# Mutating a nanobody against a VapC family toxin

The target is a VapC family toxin from a type II toxin-antitoxin system of Nonomuraea.

Target sequence: MIGGRIFDTSAILDFSRGRGGTQYTQAVVWHSLEDGLVIVTPAPAVAAAIAQLPDHRHDVVDVLLGLPITVVTETTRGSIPALAQVLRPANAQAAYAGTAGAVALAAQQRGWPVLTRDPKPLSDLWPDLRLEVIPA

Starting nanobody, numbered sequentially along the chain: QVQLQESGGGLVQSGGSLRLSCAASRNIADFLRMGWYRQAPGNQRELVASIFSNGRINYVDSVKGRFTISRDIAENTVYLQMNSLNPEDTAVYYCKGILFEEPPLVIYWGKGTQVTVSS

All structures and binding effects described here are predicted by computer rather than measured in a laboratory.

Step 1. Introduced into the binder, E102R and P104L give a predicted affinity that is greatly improved. Both sit in the CDR3 loop. Arg102 lies against the target's Trp30, as the glutamate did, but its reversed charge adds a salt bridge to the target's Glu34. Leu104 takes over the proline's contact with the target's Gln23. Nearby, the target's Gln26 now packs against the binder's Leu105 instead of Phe100 and Pro103. Better charge matching or a less constrained loop could explain the gain, and the two cannot be separated here. This design becomes the parent, the best so far and the base for further mutations.

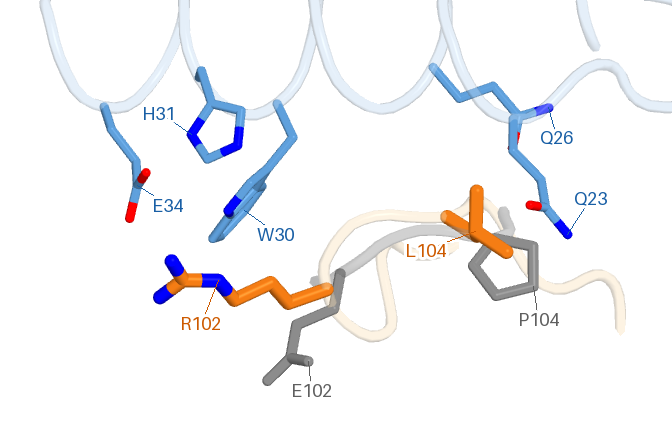
P104L and E102R, with old side chains in gray, new ones in orange, and target residues including Gln23, Trp30 and Glu34 in blue. Throughout, dashed lines are the polar contacts of just the one model drawn; the text follows the consensus of the predictions, so the two can differ.

Step 2. The binder bearing F52I and L105F is predicted to underperform the parent by a wide margin. In the parent, Phe52 of CDR2 rests on the target's Asp62, while Leu105 of CDR3 fits against the target's Phe15 and Gln26 and makes a backbone hydrogen bond to the latter. The variant cannot be placed reliably on the target, so its contacts are unknown. A rigid ring may fit poorly where leucine sat, though the change at 52 could also be responsible. The parent stays.

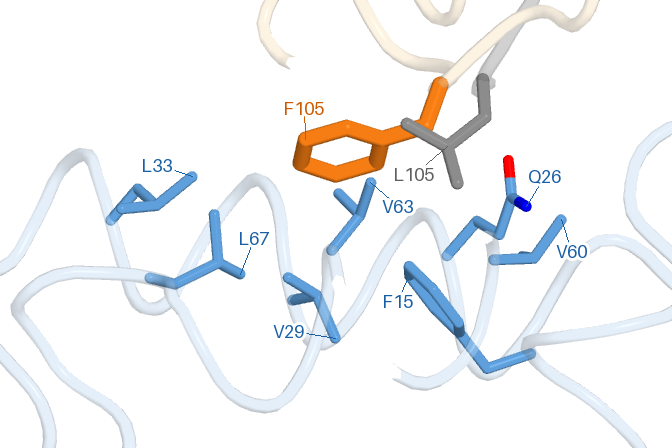
L105F among target residues including Phe15, Gln26 and Val60.

Step 3. Here, N58D and F100W leave the binder about as sticky toward the target as the parent, according to the prediction. In CDR3, Trp100 covers the same target residues as the phenylalanine did (Val29, Trp30 and Leu33), suggesting that this hydrophobic helical patch accepts either aromatic side chain. In CDR2, Asn58 only grazed the target's Asp62, and Asp58 now puts a like charge beside it. That could offset a benefit from the larger ring, or both mutations could be neutral. Neither is kept.

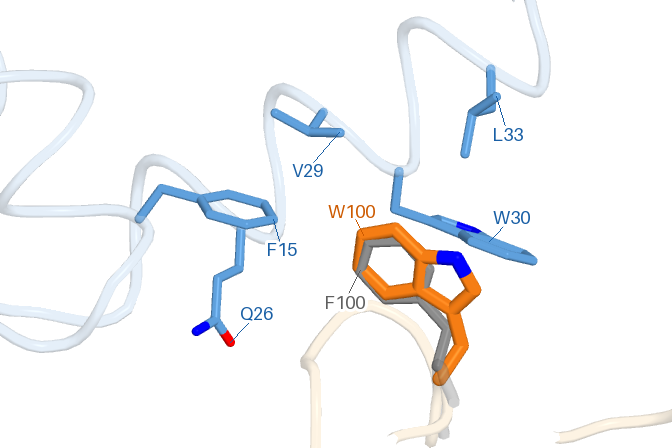
F100W beside target residues including Val29, Trp30 and Leu33.

Step 4. In comparison to the parent, the binder carrying P103E and V106G in CDR3 shows a gain in predicted affinity. Pro103 packed against the target's Ala27 and Trp30. Glu103 keeps both contacts, reaches the target's His31 to pack and hydrogen bond, and forms a backbone-to-backbone hydrogen bond with Ala27. Proline has no backbone NH to donate, so replacing it plausibly makes that last bond possible. Meanwhile, the binder's Arg102 loosens its hold on Trp30. Position 106 has no lasting target contact as valine or glycine, although glycine could help the loop settle. Both mutations are carried forward.

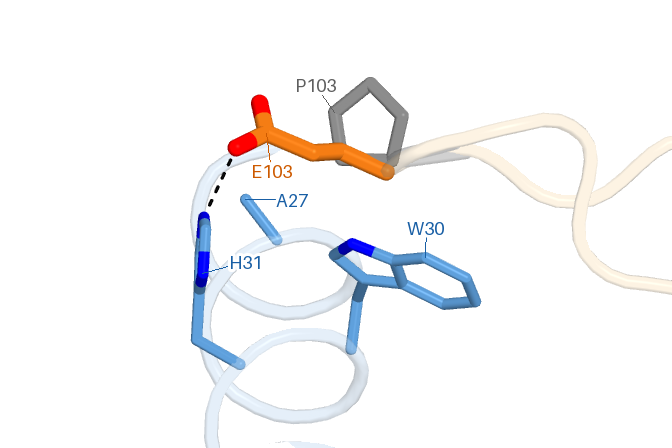
P103E with the target's Ala27, Trp30 and His31.

Step 5. Introducing R56K and L104S leaves the computed affinity essentially conserved. Arg56 in CDR2 only brushed the target's Asp62 and Gly66, and Lys56 makes no stable contact. Ser104 gives up the leucine's packing against the target's Gln23 and just skims Gln26. Both positions appear peripheral, which suggests that the leucine side chain itself was not central to the gain in step 1. The parent is unchanged.

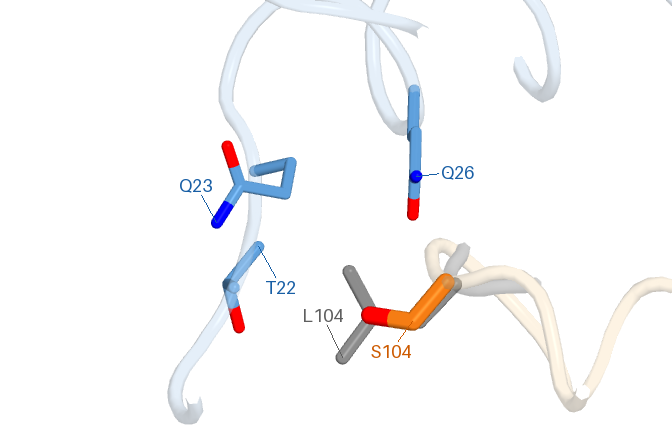
L104S near the target's Thr22, Gln23 and Gln26.

Step 6. The binder bearing R102L and L105S is expected to perform far worse than the parent. By now Arg102 makes only glancing contact with the target's Trp30, whereas Leu105 is still seated against the target's Phe15 and Gln26. No dependable bound structure emerges for the variant. Trading that hydrophobic packing for a small polar serine is the likelier cause, but the lost charge at 102 may contribute. Both mutations are dropped.

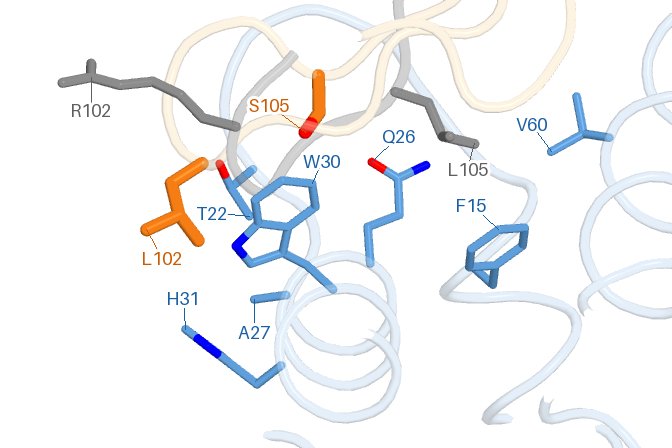
L105S and R102L with target residues including Phe15, Gln26 and Trp30.

Step 7. In this step, F52L and R102K render the modelled binder stickier toward the target. Leu52 leans on the target's Asp62 just as phenylalanine did, and Lys102, like arginine, hardly reaches the target's Trp30. The new contact appears elsewhere in CDR2, where the binder's Asn54 hydrogen bonds to the backbone of the target's Gly66. A smaller residue at 52 may let the loop sit closer, although the contacts at the mutated positions do not themselves explain the gain. Both mutations join the parent.

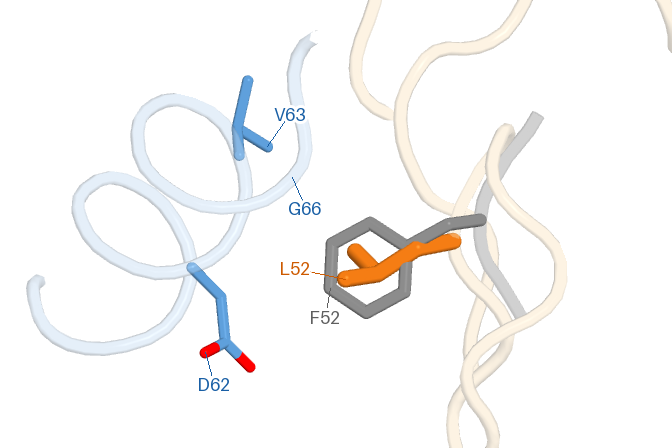
F52L next to the target's Asp62, Val63 and Gly66.

Step 8. Compared with the parent, the binder carrying R33N and L104P shows a large loss of predicted affinity. Arg33 in CDR1 stretched across the target's Asp59 and Val63 and formed salt bridges with Asp59 and Asp62. The shorter Asn33 retains only Val63. Restoring Pro104 costs the contact with the target's Gln23, and the binder's Asn54 and Glu103 both lose their hydrogen bonds to the target backbone. A few new contacts from the binder's Lys96 and Ile98 evidently do not compensate. Reduced reach at 33, a stiffer CDR3, or both may be to blame, and the parent stands.

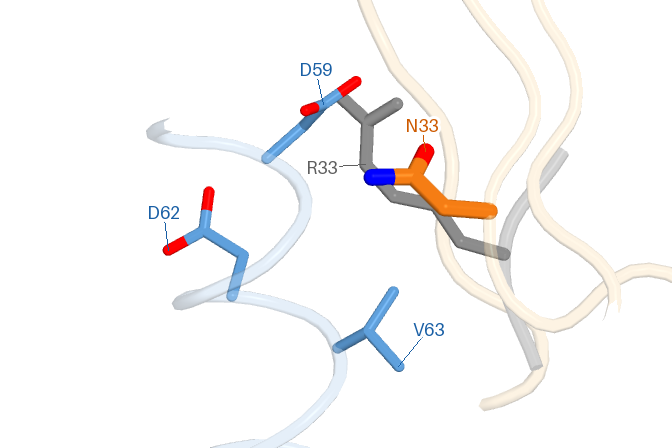
R33N facing the target's Asp59, Asp62 and Val63.

Step 9. Placed in the binder, L32N and E103I give a computed affinity that is severely compromised. Leu32 in CDR1 spanned the target's Val63 and Leu67, a hydrophobic pair, while polar Asn32 touches only Val63. Ile103 still packs against the target's Ala27 and Trp30, but loses the backbone bond to Ala27 and its contacts with His31. The binder's Leu52, Asn54 and Leu104 also lose contacts. With all three loops affected, neither mutation can be singled out, and neither is retained.

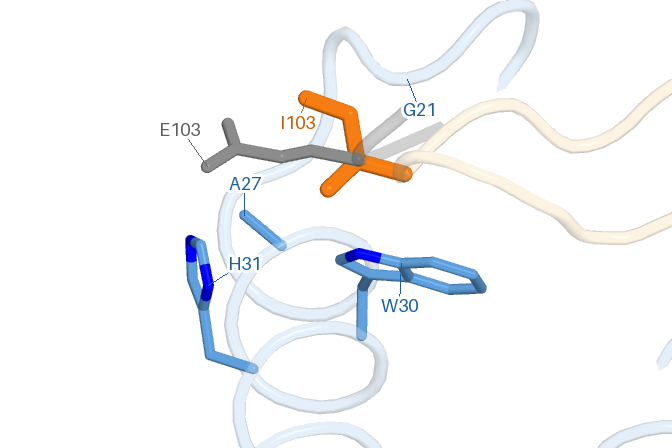
E103I with the target's Gly21, Ala27, Trp30 and His31.

Step 10. The binder bearing L32P and I98V falls far short of the parent in predicted binding. Pro32 preserves the leucine's contacts with the target's Val63 and Leu67. In CDR3, Ile98 packed against the target's Asp59 and Val63, and valine, one carbon smaller, reaches only Val63. That is a small visible change for so large a drop. It may leave a gap in a tightly packed region, and proline could also strain CDR1. The variant is set aside.

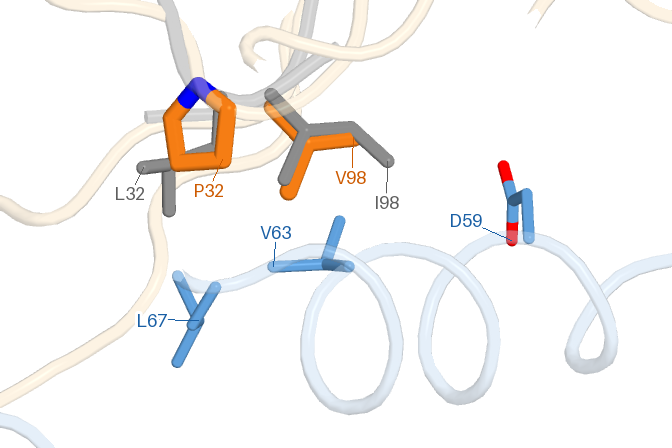
L32P and I98V alongside the target's Asp59, Val63 and Leu67.

Step 11. Together, S53L and L105R are predicted to make the binder much less sticky toward the target. Ser53 in CDR2 had no consistent target contact, while Leu105 again supplied the packing against the target's Phe15 and Gln26. The variant yields no trustworthy binding arrangement. Burying a charged arginine against a hydrophobic surface would probably be costly, though a bulkier residue at 53 might also disturb CDR2. Aromatic, polar and charged replacements for Leu105 have now fared alike, each with a different partner mutation. The parent is kept.

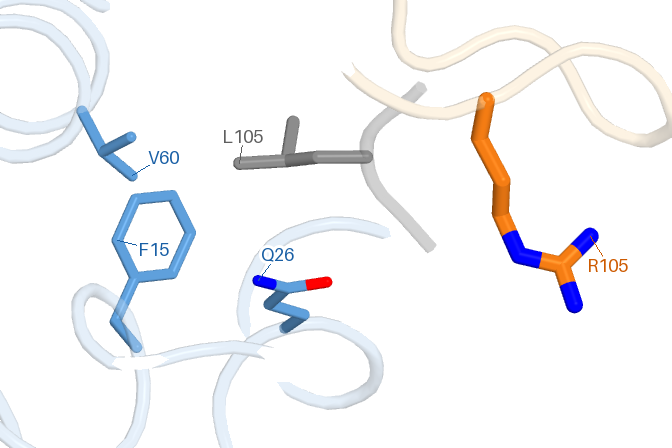
L105R, with the variant laid onto the parent's pose, beside the target's Phe15, Gln26 and Val60.

Step 12. Relative to the parent, the binder carrying I98V and I107V shows a steep loss of modelled affinity. Val98 again keeps the target's Val63 and loses Asp59. Further along CDR3, Ile107 had only faint contact with the target's Arg57 and Val60, and Val107 has none that persists. The binder's Leu32 also slips off the target's Leu67, and Leu52 off Asp62. I98V is common to this step and step 10, which points to a need for the full isoleucine, though the mutation is never tested alone. Neither mutation goes forward.

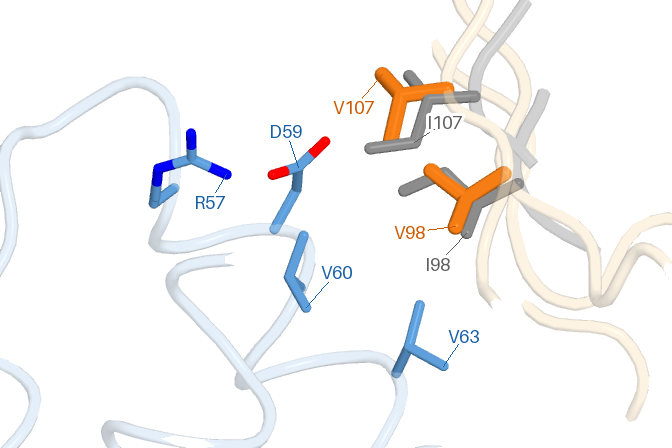
I98V and I107V with the target's Arg57, Asp59, Val60 and Val63.

Step 13. Introduced into the binder, L32W and F100I give an expected affinity that is sharply reduced. The parent's Leu32 sits on the target's Val63 and Leu67, and its Phe100 lies against the target's Gln26, Val29, Trp30 and Leu33. The variant's placement is too uncertain to show what replaces those contacts. Tryptophan may be too bulky for the first patch, or branched isoleucine may cover the second less well than a flat ring. The parent remains.

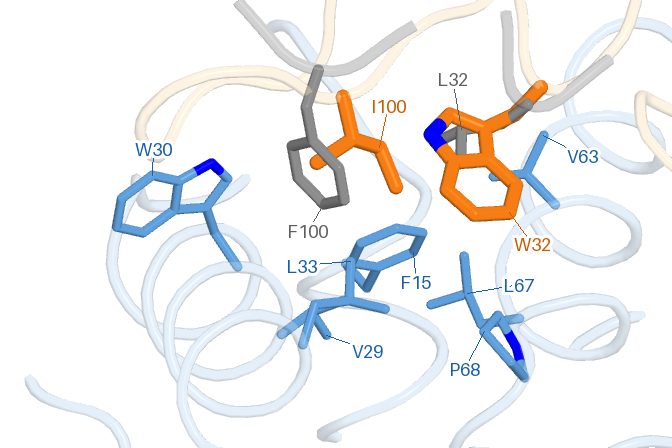
F100I and L32W among target residues including Val29, Trp30, Leu33, Val63 and Leu67.

Step 14. The binder bearing R33M and E103S is predicted to perform like the parent. Met33 gives up both salt bridges but still packs against the target's Asp59 and Val63. Ser103 loses the target's His31 yet keeps the packing on Ala27 and Trp30 and the backbone bond to Ala27. Read alongside steps 8 and 9, this suggests that reach matters more than charge at 33, and that the backbone bond at 103 may matter more than the bond to His31. A new hydrogen bond from the binder's Lys96 to the backbone of the target's His56 may also compensate. The mutations are not adopted.

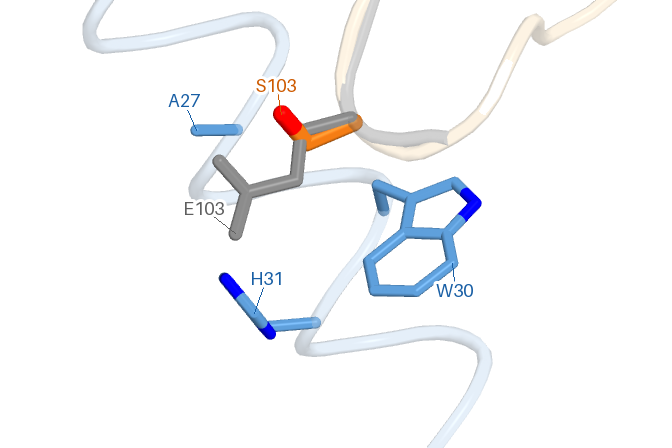
E103S beside the target's Ala27, Trp30 and His31.

Step 15. In this step, L52N and E103Y render the binder less sticky toward the target in the prediction. Asn52 replaces packing against the target's Asp62 with a hydrogen bond, which may gain little when water can supply the same bond. Tyr103 keeps the target's Ala27 and Trp30, including the backbone bond, and loses His31, while the binder's Leu32 loses the target's Leu67. Step 14 tolerated those same two losses, so suspicion falls on the polar residue at 52 or the bulk of tyrosine. The parent holds.

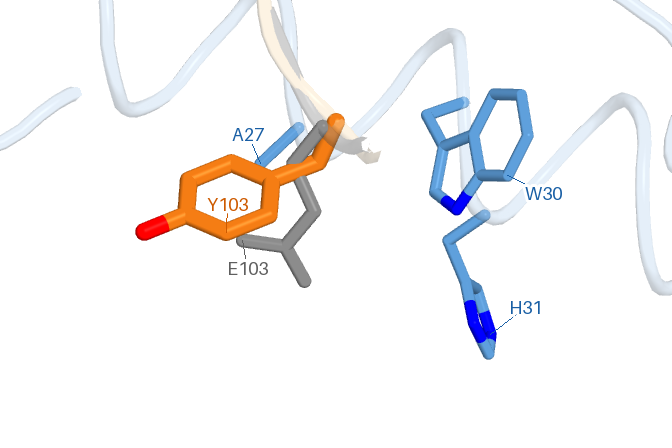
E103Y with the target's Ala27, Trp30 and His31.

The best design overall is the one from step 7. It differs from the start by F52L, E102K, P103E, P104L and V106G, and is predicted to bind far better, with a confidently modelled interface.

Final sequence: QVQLQESGGGLVQSGGSLRLSCAASRNIADFLRMGWYRQAPGNQRELVASILSNGRINYVDSVKGRFTISRDIAENTVYLQMNSLNPEDTAVYYCKGILFEKELLGIYWGKGTQVTVSS

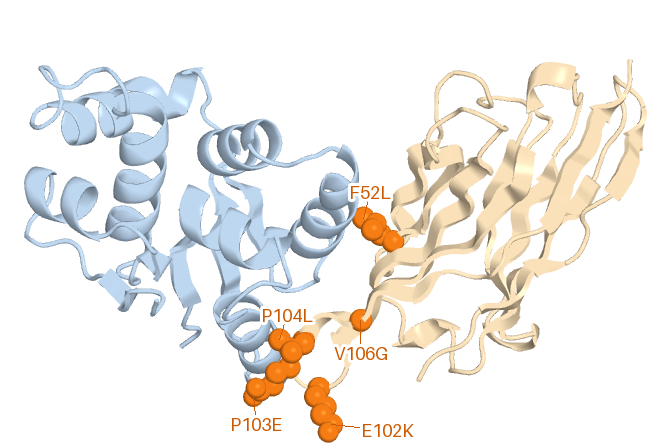
The whole final complex, with the target in pale blue, the binder in pale orange, and side chains that differ from the start as orange spheres.

The predictions favor a binder that grips two helical stretches of this target. Around the target's Phe15 and Gln26 to Leu33, they favor leucine at binder position 105, an aromatic ring at 100, and a residue at 103, such as glutamate or serine, that permits the backbone bond to the target's Ala27. Along the target's Asp59 to Leu67, they favor leucine at binder positions 32 and 52, isoleucine at 98, and a long side chain at 33, charged or not. The binder's Tyr37 and Lys96 add polar contacts to Asp59, and its Asn54 to Gly66, though none of these three was varied. A positive residue at binder position 102 accompanies every gain, while 56 and 58 appear more forgiving.

Because the mutations came in pairs, these preferences are inferences. They argue against replacing the binder's Leu105, trimming its Ile98, shortening residue 33, putting a polar, bulky or proline residue at 32, or returning proline to 103 or 104.